The target is a bacterial acylphosphatase.

Target sequence: MVKKRMKIRIYGRVQGVSYRFEARTMARYLGVKGLVKNMADGSVYAEAEAGEKALGGFVSWCRKGPDFARVERVETEEMPVQGDDVFDIKL

Starting nanobody binder, numbered sequentially along its chain: QLQLVESGGGLVQPGGSLRLSCEASGFLLSNYANGWYRQAPGKQRELVAFITESGRTDYADSVKGRFTISRDNAKNTVYLQMNSLRPEDTAIYYCAALSVTSPSFPRYWGKGTPVTVSS

Computed backbone of the complex, before any changes:
């Protein structure tokens, strides 16, 4: 299985809406490893590492987010695989 | 035709317990990931507990150690056992099923069951 890792930056009304908890839940459900954190500019930052199908599903979820999130823009960029074993919320 | 019906809500004192049930009809819950969400007055609906098709669980930090999600496939029902209830747990609680075969992850919602925690 070929794994890829993506940096993901999510802009909009995305903090204070349980985005990070729901992202962790979906990542674990899809088998995606990495991290998610709030950024000082009000955006959410994630790194996701998985096979192509799981990674695509996670990015698709990120564009929707929690029910009350208002996702305005999602930026993605491939980065080197790091071999994470878990998906965690980071500070 | 497809329905989720929550029950078991009510008025309870702080420190008390309630068990919420969500029975599905028209589809098998075991084919879906399931979640309990809540919406407090003036707040947004939030996920509090999640269970996968295989039975793995995840919880919001605010309820971890107090709430337990479980599923009885024979009864086509998912449960939320709520212990050590606090006034901040007051909310309408909703059951959800997520389709695992759709890229958009559509959620099927119940009507909700109200829980009030107050003296």
């Amino acid at each position: 299985m070929v794994k890829k890792r993506m940096k993901i930056r999510i802009y909009g009304r995305v903090q204070g809406v349980s985005y990070r908890f729901e992202a962790r839940t979906m990542a674990r459900y899809l088998g995606v490893k990495g991290l998610v954190k709030n950024m000082a500019d009000g955006s959410v930052y994630a790194e996701a590492e998985a096979g192509e199908k799981a990674l695509g599903g996670f990015v698709s979820w990120c564009r929707k987010g929690p029910d009350f999130a208002r996702v305005e823009r999602v930026e993605t960029e491939e980065m080197p695989v790091q071999g994470d074993d878990v998906f965690d919320i980071k500070l | 035709q497809l329905q989720l019906v929550e029950s078991g809500g009510g008025l309870v004192q702080p420190g008390g317990s309630l068990r919420l049930s969500c029975e599905a009809s028209g589809f098998l819950l075991s084919n879906y990931a399931n979640g309990w969400y809540r919406q407090a007055p003036g707040k947004q609906r939030e996920l509090v507990a999640f269970i996968t098709e295989s039975g793995r669980t995840d919880y919001a930090d605010s309820v971890k150690g107090r709430f337990t999600i479980s599923r009885d496939n024979a009864k086509n029902t998912v449960y939320l056992q709520m212990n050590s209830l606090r006034p901040e747990d007051t909310a309408i609680y909703y059951c959800a099923a997520l389709s695992v075969t759709s890229p958009s992850f559509p959620r099927y919602w119940g009507k909700g069951t109200p829980v009030t925690v107050s003296s």

All structures and binding outcomes here are computational predictions, and none has been measured.

## Positions 33 and 106

What happens on changing the binder's alanine 33 to proline and proline 106 to alanine? Neither old residue has contacts to go by, since the starting design cannot be placed reliably on the target.

Predicted affinity is higher, and this variant becomes the running best. Pro33 in CDR1 rests against target Tyr29, while Ala106 in CDR3 makes no lasting contact. Proline's ring plausibly suits the aromatic surface, though either substitution could be responsible.

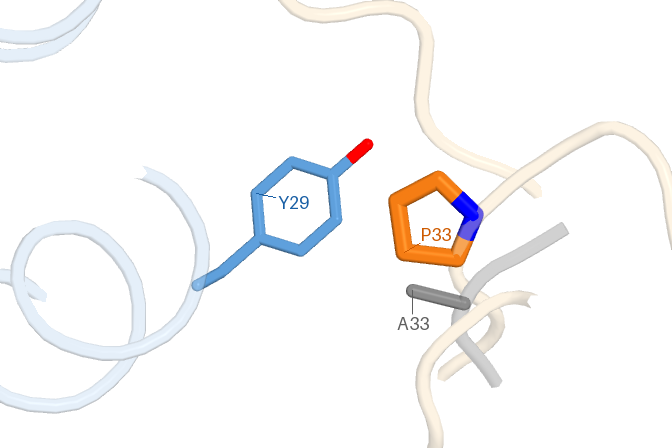
Alanine 33 to proline beside target Tyr29, with the old side chain gray, the new one orange and the target blue. Dashes in these pictures mark polar contacts in a single prediction; the text goes by what most predictions agree on, which may be fewer bonds.

## Positions 33 and 100

What if proline 33 to alanine is paired with valine 100 to threonine? Pro33 touches target Tyr29, and Val100 in CDR3 lies against target Tyr29, Leu30 and Gly57.

The variant ranks far lower and is dropped. It has no dependable binding position. Removing the proline ring and putting a hydroxyl into a largely nonpolar patch may both contribute.

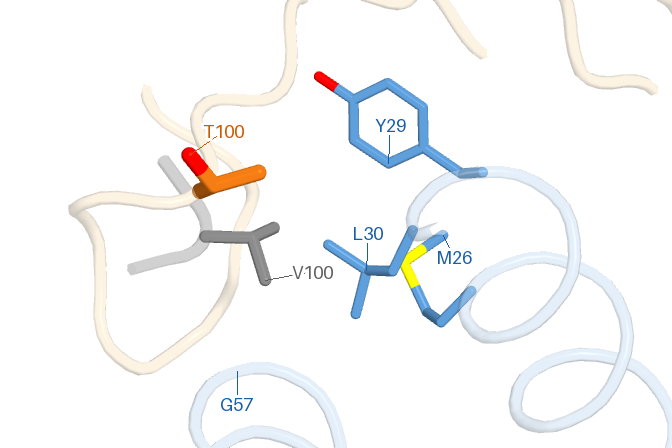
Valine 100 to threonine, with target Met26, Tyr29, Leu30 and Gly57.

## Positions 59, 102 and 105

How do tyrosine 59 to tryptophan, serine 102 to methionine and phenylalanine 105 to methionine fare together? Tyr59 in CDR2 grazes target Phe21. In CDR3, Ser102 meets target Gly56, and Phe105 lies on target Trp61 and Lys64.

They are expected to reduce affinity and are not kept. Trp59 makes a backbone hydrogen bond to target Arg24, Met102 reaches target Leu30 and Gly57, and Met105 retains phenylalanine's partners. Salt bridges rearrange elsewhere, and binder Val100 loses target Leu30. Met102 may crowd the valine, and flexible Met105 may fit less well than a ring.

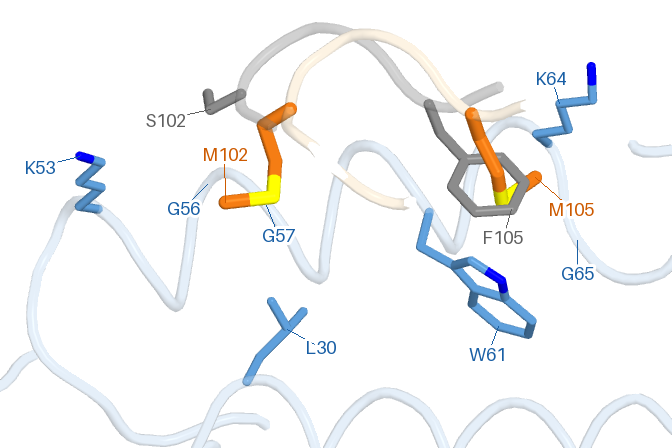
Phenylalanine 105 to methionine and serine 102 to methionine, with target residues including Leu30, Gly57, Trp61 and Lys64.

## Positions 50, 100 and 101

What comes of phenylalanine 50 to tyrosine, valine 100 to tryptophan and threonine 101 to alanine? Phe50 in CDR2 covers target Thr25, Met26 and Tyr29. Val100 meets target Tyr29, Leu30 and Gly57, and Thr101 has a backbone hydrogen bond to target Ser60.

Predicted affinity is much lower, so the running best stands. The binder no longer settles into a clear position. Tryptophan is probably too large for the valine's site, but its effect cannot be separated from the others.

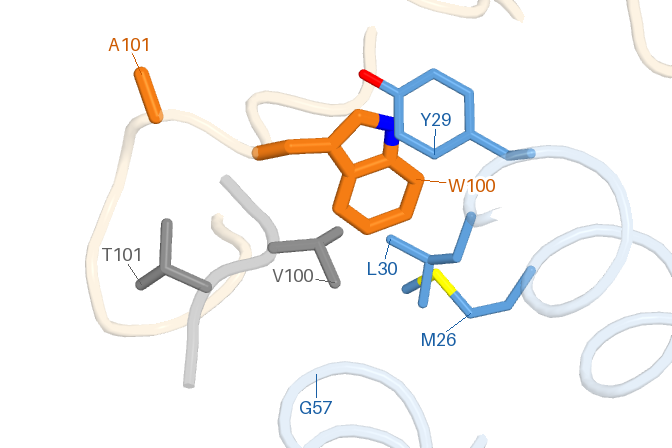
Valine 100 to tryptophan and threonine 101 to alanine, with target Met26, Tyr29, Leu30 and Gly57.

## Positions 33 and 52

Binder Pro33 and its CDR2 neighbour Thr52 both lean on target Tyr29. What follows from proline 33 to asparagine with threonine 52 to methionine?

The pair is expected to hurt badly and is discarded. The modelled complex is too uncertain to assign contacts. Polar asparagine may be a poor partner for the tyrosine ring, and methionine may need more room than is available.

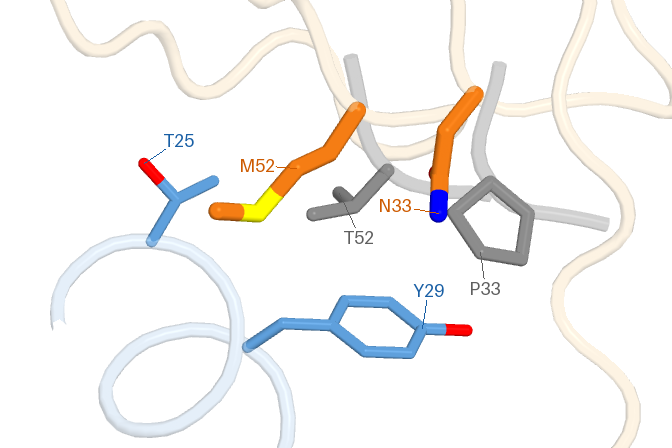
Threonine 52 to methionine and proline 33 to asparagine, with target Thr25 and Tyr29.

## Position 53

What does glutamate 53 to leucine do alone? This CDR2 glutamate both touches target Tyr29 and hydrogen bonds to it.

The variant ranks lower and is set aside. Leu53 finds no stable partner, and the binder sits differently on the target. Leucine's side chain cannot hydrogen bond, which suggests that the polar contact helps orient the binder.

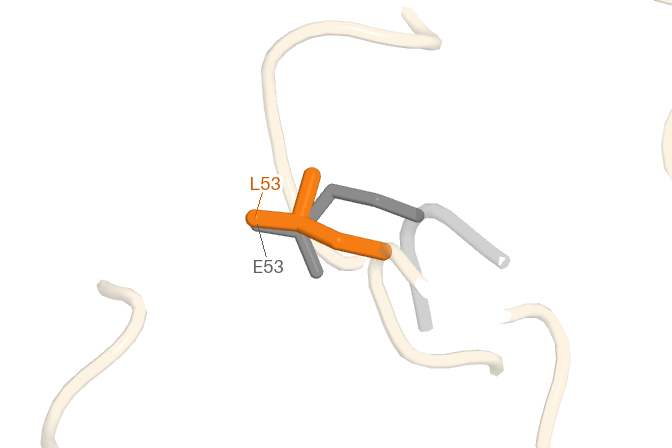
Glutamate 53 to leucine, with the old binder overlaid on the new pose and no target residue near enough to draw.

## Position 104

Ser104 in CDR3 only brushes target Ser60. Does serine 104 to glutamate help or hurt?

It is expected to hurt, so serine stays. Glu104 makes no persistent contact, binder Thr101 loses its backbone hydrogen bond to target Ser60, and binder Ser102 leaves target Gly56. The longer, charged side chain seems to disturb the surrounding loop.

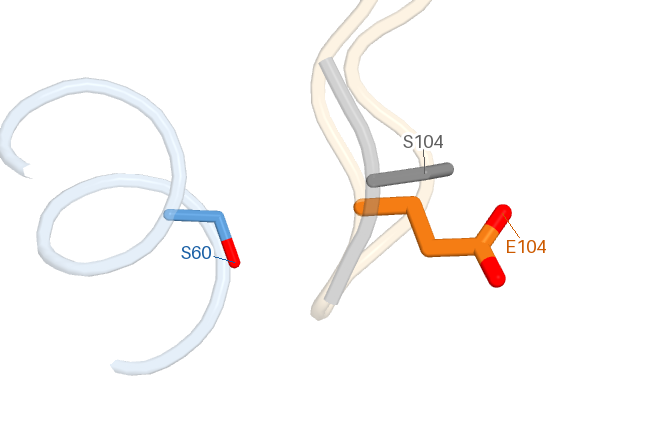
Serine 104 to glutamate, with target Ser60.

## Position 103

Pro103 in CDR3 also makes only glancing contact with target Ser60. How does proline 103 to threonine fare?

It is expected to enhance affinity and joins the running best. Thr103 forms a backbone hydrogen bond to target Ser60, and binder Ser102 shifts from target Gly56 to Lys53. Backbone hydrogen bonds from binder Leu47 and Thr101 to the target are lost. Replacing proline frees a backbone NH and relaxes the loop, which may let it fit the target helix better.

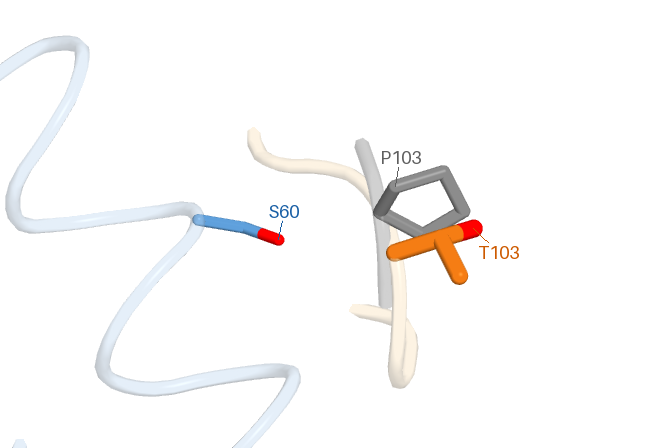
Proline 103 to threonine, with target Ser60.

## Positions 34, 52 and 100

What is the effect of asparagine 34 to leucine, threonine 52 to serine and valine 100 to isoleucine? Asn34 in CDR1 has no regular target partner, Thr52 touches target Tyr29, and Val100 now contacts target Met26, Tyr29, Leu30 and Gly57.

This variant ranks higher, and all three substitutions carry forward. Leu34 remains off the interface, Ser52 keeps target Tyr29, and Ile100 retains its partners except Gly57. These contacts do not explain the gain, which might arise within the nanobody's own fold.

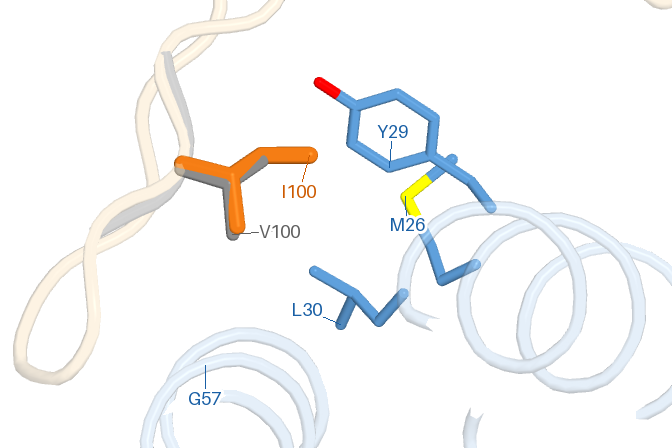
Valine 100 to isoleucine, with target Met26, Tyr29, Leu30 and Gly57.

## Positions 29, 100 and 106

What about changing the binder's leucine 29 to isoleucine, isoleucine 100 to valine and alanine 106 to glutamate? Leu29 in CDR1 and Ala106 make no consistent contact, while Ile100 sits against target Met26, Tyr29 and Leu30.

Predicted affinity rises, making this the running best. Glu106 forms a salt bridge with target Lys64, Val100 regains target Gly57, and binder Phe105 picks up target Ser60. Ile29 stays out of contact. The new charge pair is a plausible cause, although it is not tested alone.

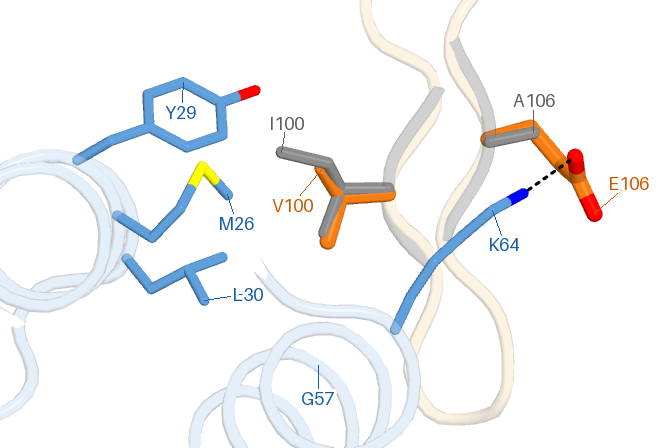
Isoleucine 100 to valine and alanine 106 to glutamate, with target Met26, Tyr29, Leu30, Gly57 and Lys64.

## Position 98

Leu98 in CDR3 just reaches target Met26. What does leucine 98 to phenylalanine bring?

Predicted affinity is about the same, and leucine is retained. Phe98 has no steady hold on the target. Binder Arg45 gains packing against target Asp67, while binder Val100 loses target Met26 and binder Arg107 loses target Glu22 and Pro66. The contacts leave it unclear why these losses cost so little.

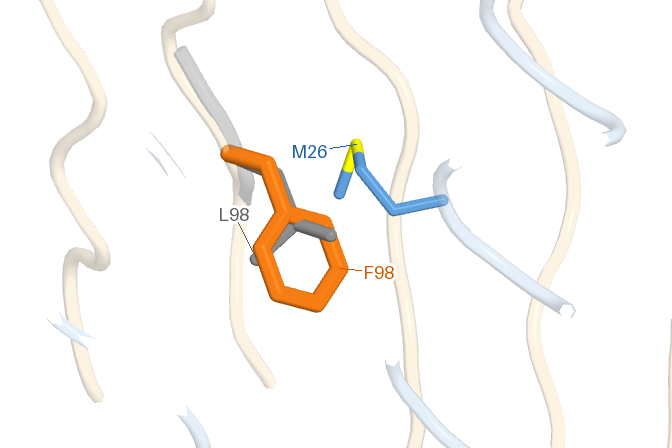
Leucine 98 to phenylalanine, with target Met26.

## Positions 58, 59 and 105

How does the binder respond to aspartate 58 to glycine, tyrosine 59 to histidine and phenylalanine 105 to tyrosine? Asp58 in CDR2 touches and hydrogen bonds to target Thr25 and forms a salt bridge with target Arg28. Tyr59 skims target Phe21, and Phe105 nestles among target Met26, Ser60, Trp61 and Lys64.

The combination is expected to reduce affinity sharply and is not adopted. Gly58 loses all of aspartate's contacts, while His59 still skims Phe21. Tyr105 keeps the ring's partners and adds a backbone hydrogen bond to target Lys64. Losing Asp58's polar interactions is the likeliest cause, though the other substitutions may contribute.

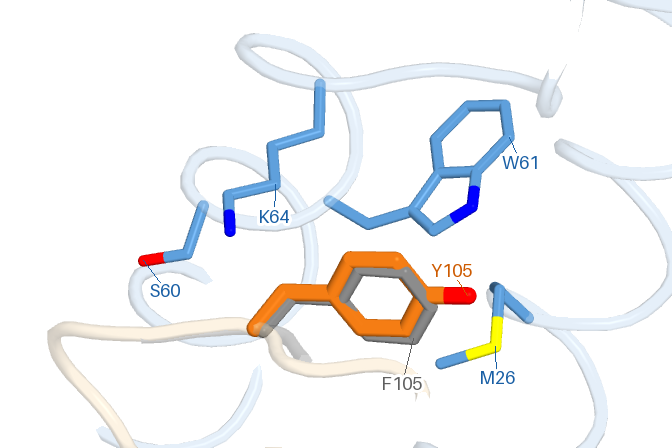
Phenylalanine 105 to tyrosine, with target Met26, Ser60, Trp61 and Lys64.

## Positions 50 and 52

Where do phenylalanine 50 to tyrosine and serine 52 to proline leave the design? Phe50 lies across target Thr25 and Tyr29, and Ser52 adjoins the same tyrosine.

It ranks far lower, and neither is kept. Both new residues retain the old partners, and binder Phe105 even gains a backbone hydrogen bond to target Lys64, so the contacts offer no explanation. A buried hydroxyl or proline-induced strain in CDR2 could be responsible.

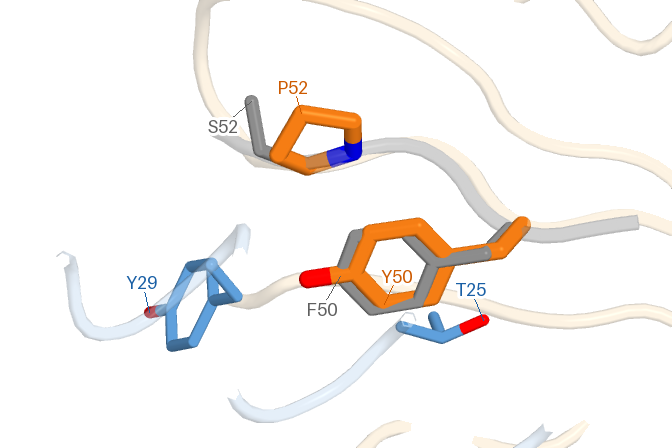
Phenylalanine 50 to tyrosine and serine 52 to proline, with target Thr25 and Tyr29.

## Positions 50 and 107

What results from phenylalanine 50 to glutamine with arginine 107 to leucine? Phe50 contacts target Thr25 and Tyr29. Arg107 in CDR3 forms a salt bridge with target Glu22, hydrogen bonds to the backbone of target Gly65 and touches target Pro66.

Predicted affinity falls steeply, leaving the running best unchanged. Gln50 holds only Thr25, and Leu107 disengages. Other losses include binder Val100's contact with target Tyr29 and binder Glu106's salt bridge. Removing both the ring and the positive charge probably loosens separate parts of the interface.

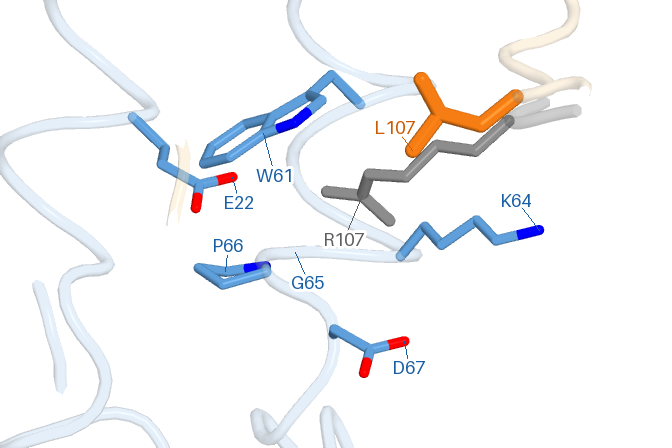
Arginine 107 to leucine, with target residues including Glu22, Gly65, Pro66 and Asp67.

## Positions 50, 53 and 59

How do phenylalanine 50 to valine, glutamate 53 to valine and tyrosine 59 to methionine compare with the running best? Phe50 spans target Thr25 and Tyr29, Glu53 touches and hydrogen bonds to that tyrosine, and Tyr59 lightly meets target Phe21.

Together they are expected to hurt greatly, and none carries forward. Val50 reaches only Thr25, Val53 has no lasting partner, and Met59 remains marginal. Withdrawing side chains from around target Tyr29 is the likely reason.

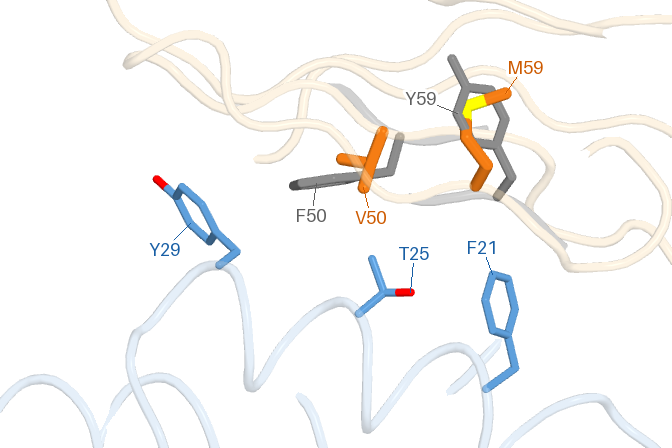
Phenylalanine 50 to valine and tyrosine 59 to methionine, with target Phe21, Thr25 and Tyr29.

## Positions 53 and 106

What happens with glutamate 53 to arginine and glutamate 106 to glutamine? Glu53 rests on and hydrogen bonds to target Tyr29, while Glu106 pairs with target Lys64.

Predicted affinity is lower, so both glutamates stay. Arg53 keeps the hydrogen bond without the packing, and neutral Gln106 only grazes the lysine. Binder Leu47 also loses target Thr25, and binder Val100 loses target Tyr29. The missing salt bridge and looser packing may both matter.

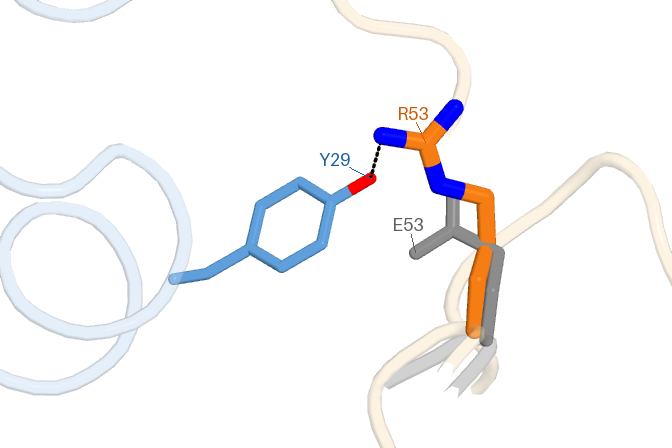
Glutamate 53 to arginine, with target Tyr29.

## What does this target want from a binder?

The best design overall ranks far higher than the start and has a confidently predicted interface. Its net substitutions are leucine 29 to isoleucine, alanine 33 to proline, asparagine 34 to leucine, threonine 52 to serine, proline 103 to threonine and proline 106 to glutamate.

Final sequence: QLQLVESGGGLVQPGGSLRLSCEASGFLISNYPLGWYRQAPGKQRELVAFISESGRTDYADSVKGRFTISRDNAKNTVYLQMNSLRPEDTAIYYCAALSVTSTSFERYWGKGTPVTVSS

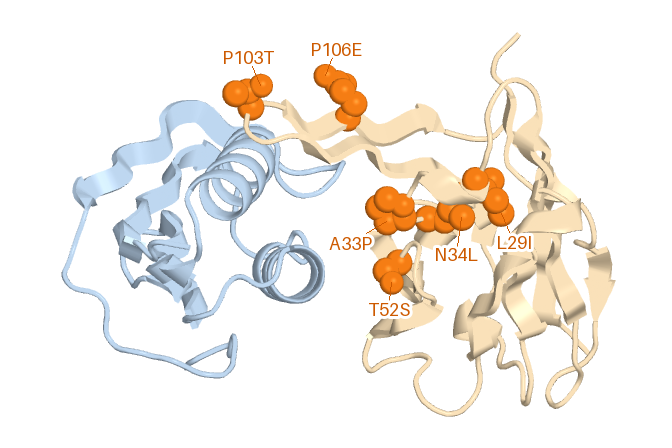
The whole final complex, with the target pale blue, the binder pale orange and side chains that differ from the start as orange spheres.

The predictions favor surrounding target Tyr29 with close-fitting binder side chains: proline at 33, phenylalanine at 50, a small residue at 52, a hydrogen-bonding glutamate at 53, and valine or isoleucine at 100. On the neighbouring target helix, they favor binder Phe105 against Trp61 and Lys64, with binder Thr103 and Ser104 making backbone hydrogen bonds to Ser60.

Complementary charges border this core. Binder Asp58, Glu106, Arg107 and Arg45 pair with target Arg28, Lys64, Glu22 and Asp67, respectively. The binder's framework adds packing, notably Leu47 against target Phe21, Glu22 and Thr25.

The predictions argue against leucine at binder position 53 and glutamate at 104, each tried alone. They also disfavor variants that replace Pro33 or Phe50, put threonine or tryptophan at 100, or remove the charge at 58, 106 or 107, although those substitutions came in groups and their individual costs remain uncertain.